Scientist: The target is zebrafish TBCC domain-containing protein 1 (tbccd1): PPGSRLVLMSQVCKQTLAKDSEKLNDVNIKLHRCSEAFIYLLSPLWSVTLDKCRNSTLVLGPVRTSVHIQSCENVRVVCVAGRLTIGGSFNCTIHSLTPTRPLLLPGNASLTLGPFHTQYPTLEDHMASAGLAVVPNLWNQPLLFGV

The starting antibody Fv is: VH: QVQLVQSGAEVKKPGASVKVSCKASGYTFTRYAMNWMRQAPGQGLEWMGMISPIFYDEKYADKFQGRVTFTLDTSISTAYMELSRLRSDDTAVYYCARDYGFVKWEFDYWGQGTLVTVSS VL: DVVMTQSPLSLPVTLGQPASISCRSSQSLVNTDGKTYLHWYLQKPGQSPQLLIYKVSNRDSGVPDRFSGSGSGTDFTLKISRVEAEDVGVYYCMQGTYYPYTFGQGTKLEIK

In silico complex, binder last:
């Protein structure tokens, strides 16, 4: 069932990790303590959490529910997501397409938000599969919480 | 059918910069990463870094960080490598090579090489 | 950086005889995805390198079946069952698991 499976990717270091398999369709992803990595997960995903990652680039296929970025440093994230939440993170850049206001929790510094700017051949099909094909982009309207 | 054609040989003085082009044909340029390697005379191969037209991402080997820049012009399917502050030990043949970068093949097609000679 | 060590560095071989080249990495080349990104290239005299074997044991298109690759973890081998004149050149192993990608020193195969 969609959103019932969790895949943990821990301590991916100094590697490219690229997956575009339909086996990741509608999966919850947790990326934990990854460093100096390029991570490409080019499938329609259910949710993604980045926790304690540093010096890395993440390019995600469309995420139906939420992308949560917490306690990250020097990370670049490119995503299409239903919701985007960022907390406790330093010197990170997030390029997104999201129909909800990005939620900025306490503990962030030196964040850069930008619009989604990436293309790959199956992107439009994946956006449709995630329910994000025709949505407004609110990347530039963050909501601050607990600041 | 896949072809990577590089610009011609260059002779440079120490301190100058060089820009090598790599024109791709026979495949969809925007689907593959481009890697750059070099090979000093009589020596082995050294990876300099990569650039991806899919995500416009770059990665440079630490020893070249700050001196090398990769760029792309997707309208003419061409990749560029610019190396600045040249030294005599930068004398080498420079190669571009295609790969998927994240899934399958490493360096399946290579350009013919561009000799860059740095001499005073 | 991952150090790739090849042996021998010079390999004179009689036509028709087998040849074997060893490649050892300073750390395991198994990627988080379970795949091992160890590749072999051949650079013939005066030419650009060409892909021979990818991911340990897979021959690239057009590569004769007398070439085979094997190994796991940190130890890898390229074998040529019967050396032919066209096999002359420098063979490089390369790892694509960890940035920066690194090559072995090269093994020069010559006909004796």
């Amino acid at each position: 069932p969609p959103g019932s499976r969790l895949v943990l990717m821990s301590q991916v270091c100094k590697q490219t990790l690229a997956k575009d398999s339909e086996k990741l369709n509608d999966v919850n992803i947790k990326l934990h303590r990854c460093s100096e990595a390029f991570i490409y997960l080019l499938s329609p995903l259910w949710s993604v959490t980045l926790d304690k990652c540093r010096n890395s680039t993440l390019v995600l296929g469309p995420v139906r529910t939420s992308v949560h970025i917490q306690s990250c440093e020097n990370v670049r994230v490119v995503c299409v997501a239903g919701r985007l939440t960022i907390g406790g993170s330093f010197n990170c850049t997030i390029h997104s397409l999201t129909p909800t206001r990005p939620l900025l929790l306490p503990g962030n510094a030196s964040l850069t938000l930008g619009p989604f700017h990436t293309q790959y051949p199956t992107l439009e099909d994946h956006m449709a599969s995630a329910g994000l094909a025709v949505v407004p982009n609110l990347w530039n309207q963050p909501l601050l919480f607990g600041v | 059918q896949v072809q990577l054609v590089q610009s011609g040989a260059e002779v440079k003085k120490p301190g100058a910069s060089v820009k090598v082009s790599c024109k791709a044909s026979g495949y969809t340029f925007t689907r593959y990463a481009m890697n750059w390697m070099r090979q000093a005379p009589g020596q082995g191969l050294e990876w300099m870094g990569m650039i991806s037209p899919i995500f416009y991402d770059e990665k440079y080997a630490d020893k070249f960080q700050g001196r090398v820049t990769f760029t792309l012009d997707t309208s003419i399917s061409t990749a560029y490598m610019e190396l600045s502050r040249l030294r005599s030990d930068d004398t080498a043949v420079y190669y571009c090579a295609r790969d998927y970068g994240f899934v399958k093949w490493e360096f399946d097609y290579w350009g013919q090489g561009t000799l860059v000679t740095v001499s005073s | 950086d991952v150090v790739m060590t090849q042996s021998p560095l010079s390999l004179p071989v009689t036509l028709g005889q087998p040849a074997s080249i060893s490649c050892r990495s300073s750390q395991s080349l198994v990627n988080t995805d379970g795949k091992t990104y160890l590749h072999w290239y051949l650079q013939k005299p005066g030419q650009s390198p060409q892909l021979l074997i990818y991911k340990v044991s897979n021959r690239d298109s057009g590569v004769p079946d007398r070439f085979s690759g094997s190994g796991s973890g940190t130890d890898f081998t390229l074998k040529i069952s019967r050396v032919e004149a066209e096999d002359v050149g420098v063979y490089y192993c390369m790892q694509g698991t960890y940035y920066p990608y690194t090559f072995g020193q090269g093994t020069k195969l010559e006909i004796k």

Colleague: All the structures and binding outcomes here are computed predictions, not assay measurements.

Scientist: I number each chain sequentially, with H: for heavy, L: for light and no prefix for the target. What does alanine in place of H:Phe102, in CDR-H3, do?

Colleague: The modelled interaction stays about as strong. Phenylalanine rests against Tyr40, which alanine hardly reaches. Elsewhere, L:Tyr99 loses contact with Gln15, but new hydrogen bonds from H:Arg31 to Gln119 and H:Ile54 to His117 may compensate. The starting design remains the running best.

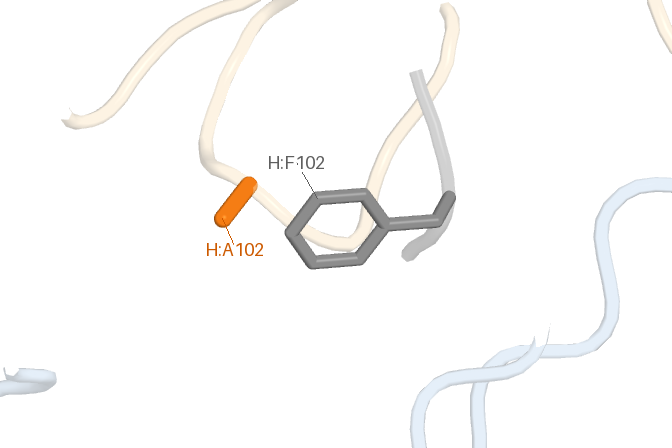
Alanine (orange) in place of H:Phe102 (gray), with the old binder overlaid on the new pose and no target residue (blue in close-ups) near enough to draw. Here and below, any dashes link polar atoms that lie close in one sampled model; the text counts only contacts that most of the models share.

Scientist: And tryptophan in place of H:Phe102?

Colleague: That candidate is expected to be a weaker binder. Where phenylalanine has a defined seat on Tyr40, this version cannot be placed reliably on the target. The double ring may be too bulky here, and phenylalanine stays.

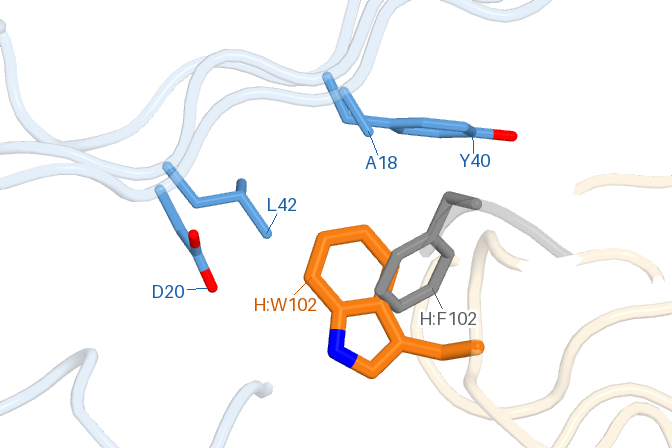
Tryptophan in place of H:Phe102, with the old binder overlaid on the new pose, beside Ala18, Asp20, Tyr40 and Leu42.

Scientist: What about leucine in place of H:Ile54, in CDR-H2?

Colleague: The calculation has no real preference, so isoleucine stays. Both side chains only graze Thr118 and Gln119, which may be why moving the branch point matters little.

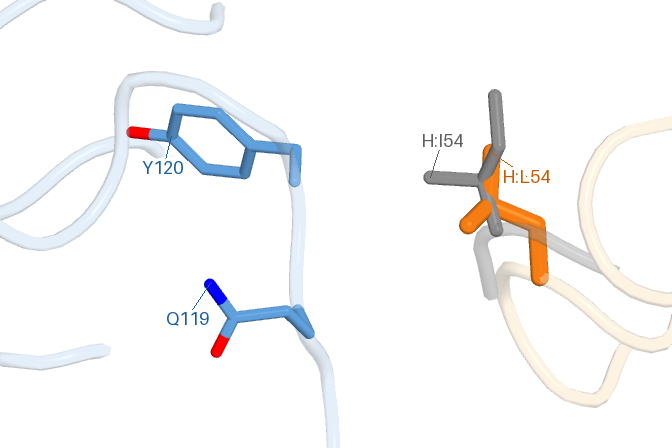
Leucine in place of H:Ile54, near Gln119 and Tyr120.

Scientist: How does tyrosine in place of H:Phe102 fare?

Colleague: The modelled interaction gets slightly stronger. Tyrosine keeps the Tyr40 contact and also reaches Leu42. Its hydroxyl plausibly extends the ring's reach without tryptophan's bulk. This candidate becomes the running best.

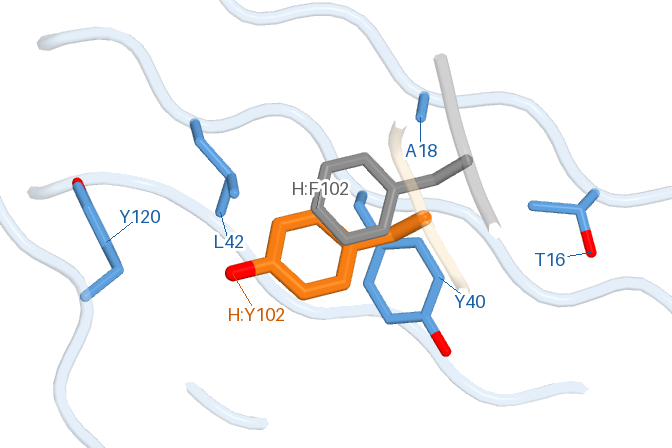
Tyrosine in place of H:Phe102, with Thr16, Ala18, Tyr40, Leu42 and Tyr120.

Scientist: In CDR-L1, what happens with glutamine in place of L:Asn31?

Colleague: It is disfavored by the calculation and set aside. Asparagine hydrogen-bonds to the backbone of Thr16, in a target strand, whereas the glutamine candidate has no dependable bound arrangement. An extra methylene may carry the amide out of position.

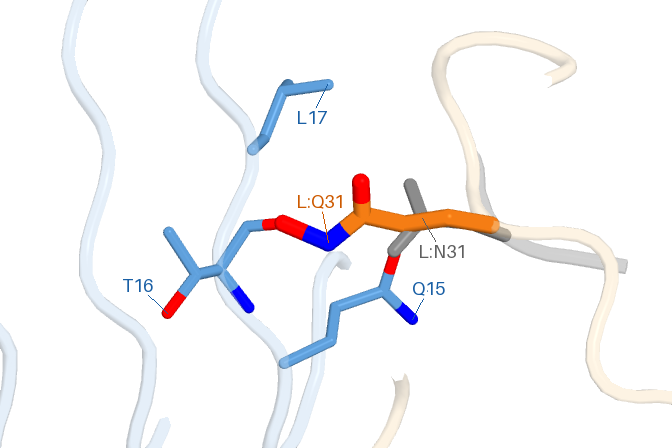
Glutamine in place of L:Asn31, beside Gln15, Thr16 and Leu17.

Scientist: And tyrosine in place of L:Asn31?

Colleague: The modelled interaction gets much weaker, so asparagine stays. The binder's placement is too uncertain to show what replaces the Thr16 hydrogen bond. A long, rigid side chain may not fit so close to the target's backbone.

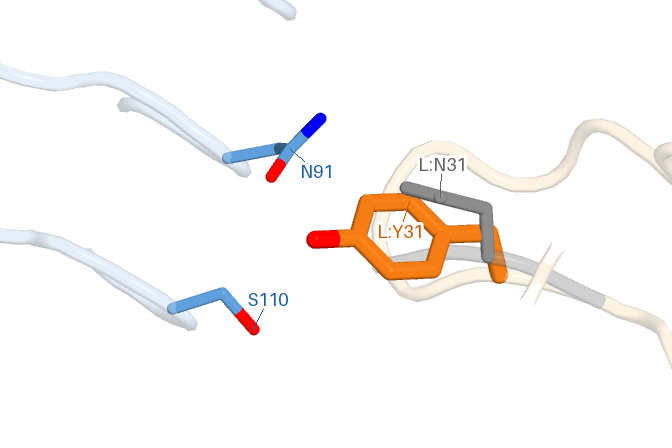
Tyrosine in place of L:Asn31, with the old binder overlaid on the new pose, near Asn91 and Ser110.

Scientist: What does valine in place of H:Met50, in CDR-H2, give?

Colleague: It is expected to bind about equally well, and is not carried forward. The shorter valine loses methionine's contact with Phe38, and the salt bridge from H:Asp57 to Arg76 goes too. New hydrogen bonds from the backbones of H:Ile54 and H:Tyr56, to Thr118 and Arg76 respectively, may offset this.

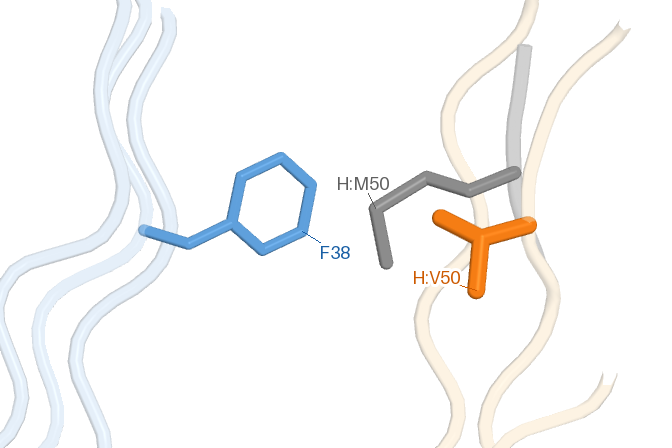
Valine in place of H:Met50, with Phe38.

Scientist: How about histidine in place of L:Asn31?

Colleague: This candidate is expected to be a stronger binder. Histidine preserves the hydrogen bond to the Thr16 backbone and adds packing against Gln15 and Leu17. Its compact polar ring seems to offer more surface at a reach that glutamine and tyrosine overshoot. It joins H:Tyr102 in the running best.

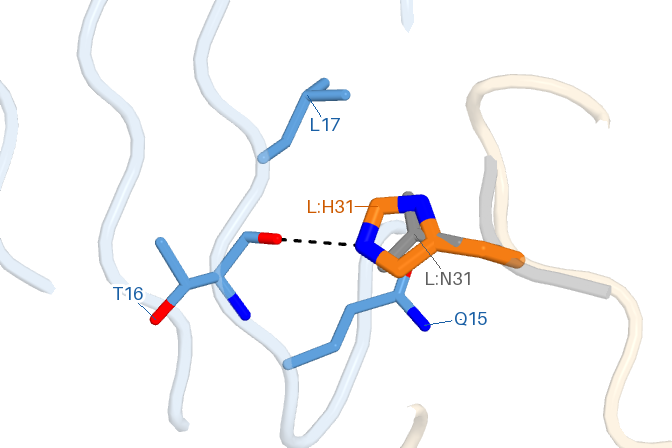
Histidine in place of L:Asn31, beside Gln15, Thr16 and Leu17.

Scientist: In CDR-L3, what comes of tryptophan in place of L:Tyr99?

Colleague: The modelled interaction is essentially unchanged. Either residue pairs backbone to backbone with Lys14, hydrogen-bonds to Thr16 and lies against Lys14, Gln15 and Phe38. The larger ring finds no new partner, while H:Asp57 loses contact with Phe38 and H:Tyr102 with Leu42. Tyrosine stays.

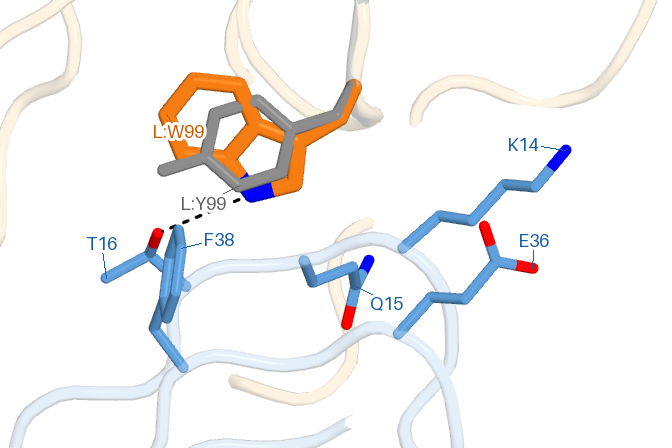
Tryptophan in place of L:Tyr99, with Lys14, Gln15, Thr16, Glu36 and Phe38.

Scientist: What about aspartate in place of H:Met50?

Colleague: It is heavily disfavored by the calculation and dropped. In the current running best, methionine has no consistent target contact, yet with aspartate the whole complex becomes uncertain. Burying a charge near Phe38 could be costly, though the contacts cannot confirm that.

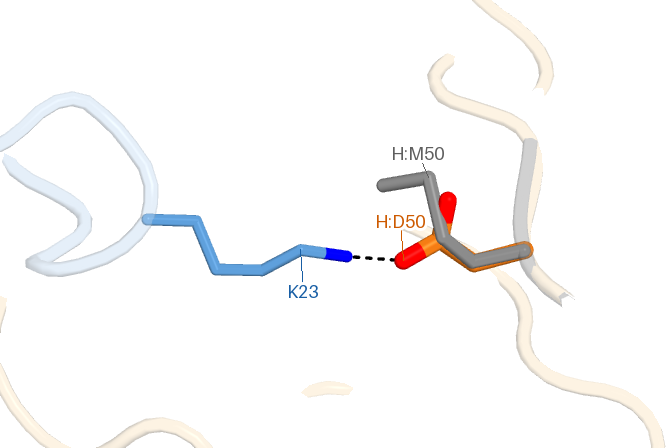
Aspartate in place of H:Met50, with the old binder overlaid on the new pose, near Lys23.

Scientist: And tryptophan in place of H:Met50?

Colleague: The modelled interaction gets much stronger. Tryptophan settles against Phe38, apparently filling space that methionine covers unreliably. H:Tyr56 also gains contact with Thr118, although the salt bridge from H:Asp57 to Arg76 is lost. The running best now carries this substitution too.

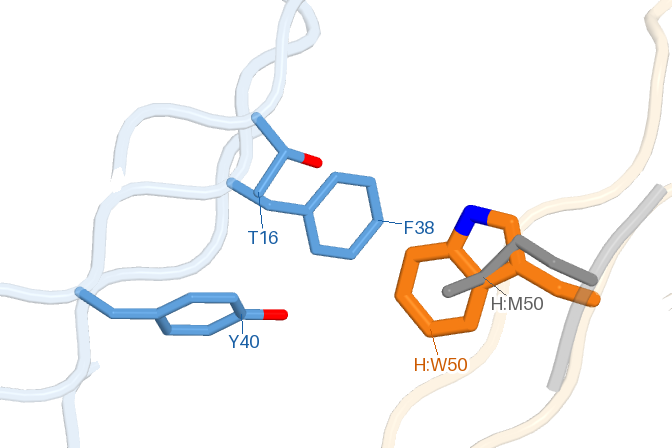
Tryptophan in place of H:Met50, with Thr16, Phe38 and Tyr40.

Scientist: Also in CDR-H2, how does leucine in place of H:Asp57 do?

Colleague: It is probably disfavored by the calculation, so aspartate stays. Leucine touches Phe38, Tyr40, Thr57 and Arg76, but cannot make aspartate's hydrogen bond to Tyr40. Nearby, H:Phe55 gains Tyr120 but loses its Leu42 contact and its backbone hydrogen bond to Arg76. Broader packing may not repay those polar bonds.

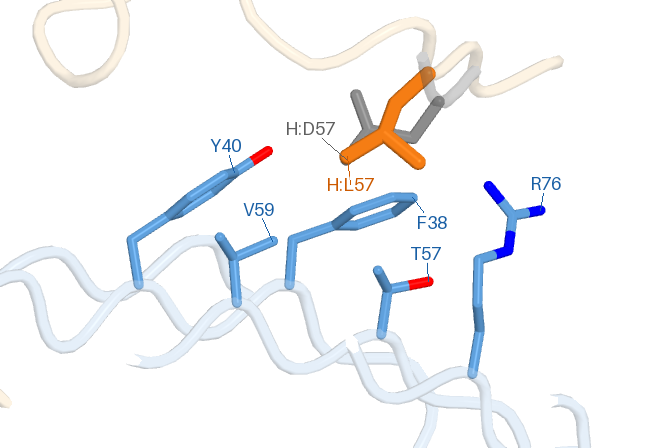
Leucine in place of H:Asp57, with Phe38, Tyr40, Thr57, Val59 and Arg76.

Scientist: What happens with phenylalanine in place of H:Trp50?

Colleague: A weaker binder is expected, and tryptophan is retained. Both rings meet Phe38, but the smaller one probably fills the space less fully. H:Tyr56 comes away from Thr118 and L:Tyr98 from Gln15. The Arg76 salt bridge returns and hydrogen bonds form elsewhere, seemingly without making up the difference.

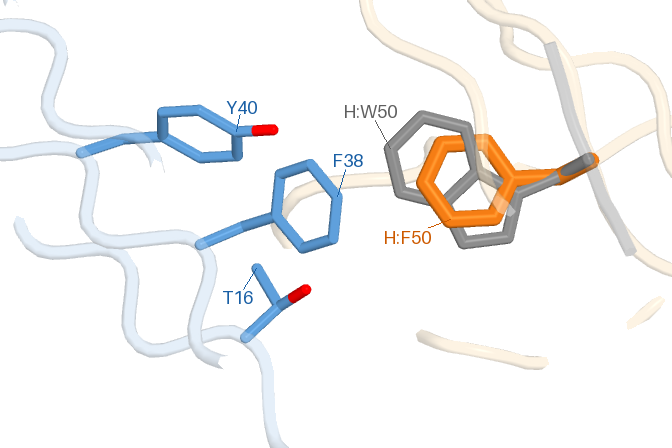
Phenylalanine in place of H:Trp50, with Thr16, Phe38 and Tyr40.

Scientist: And threonine in place of H:Tyr56, in the same loop?

Colleague: The modelled interaction holds about level, so tyrosine stays. Its packing against His117 and Thr118 gives way to a hydrogen bond from threonine's backbone to Arg76. H:Phe55 picks up Tyr120, while H:Tyr102 loses Ala18 and Tyr40. These changes appear to cancel.

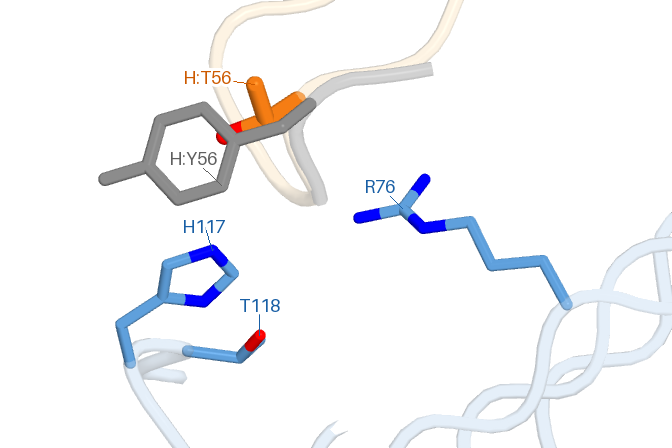
Threonine in place of H:Tyr56, near Arg76, His117 and Thr118.

Scientist: Which candidate ranks highest overall?

Colleague: The one combining H:Trp50, H:Tyr102 and L:His31, which is expected to be a much stronger binder than the start: VH: QVQLVQSGAEVKKPGASVKVSCKASGYTFTRYAMNWMRQAPGQGLEWMGWISPIFYDEKYADKFQGRVTFTLDTSISTAYMELSRLRSDDTAVYYCARDYGYVKWEFDYWGQGTLVTVSS VL: DVVMTQSPLSLPVTLGQPASISCRSSQSLVHTDGKTYLHWYLQKPGQSPQLLIYKVSNRDSGVPDRFSGSGSGTDFTLKISRVEAEDVGVYYCMQGTYYPYTFGQGTKLEIK

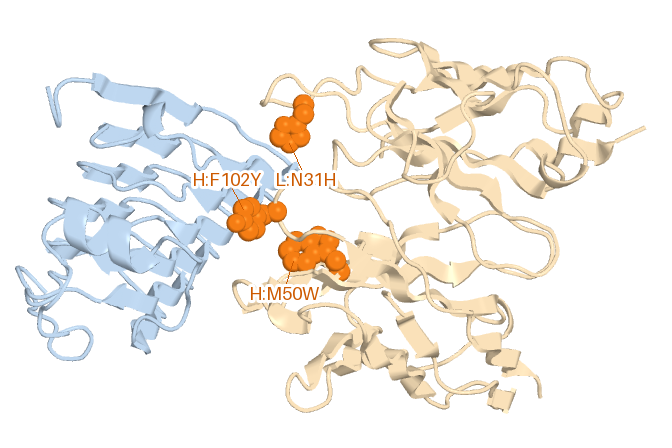
The whole final complex, with the target pale blue, the binder pale orange and side chains that differ from the start as orange spheres.

Scientist: What does this target want from a binder?

Colleague: The predictions favor aromatic side chains over Phe38, Tyr40 and Leu42. The large ring of H:Trp50 brings the biggest gain, and H:Phe55 spans Tyr40, Leu42, Val59 and Thr118. H:Tyr102 adds a little, at a position that also tolerates alanine. Beside these rings, a hydrogen-bonding partner for Tyr40, such as H:Asp57, is probably worth keeping, whereas its salt bridge to Arg76 seems dispensable.

Along Lys14 to Leu17, the calculation favors backbone hydrogen bonds supported by packing, with a compact polar ring at L:31 and either tyrosine or tryptophan at L:99. H:54 and H:56 tolerate the substitutions tried. The predictions argue against aspartate at H:50, shrinking its tryptophan to phenylalanine, tryptophan at H:102, and glutamine or especially tyrosine at L:31.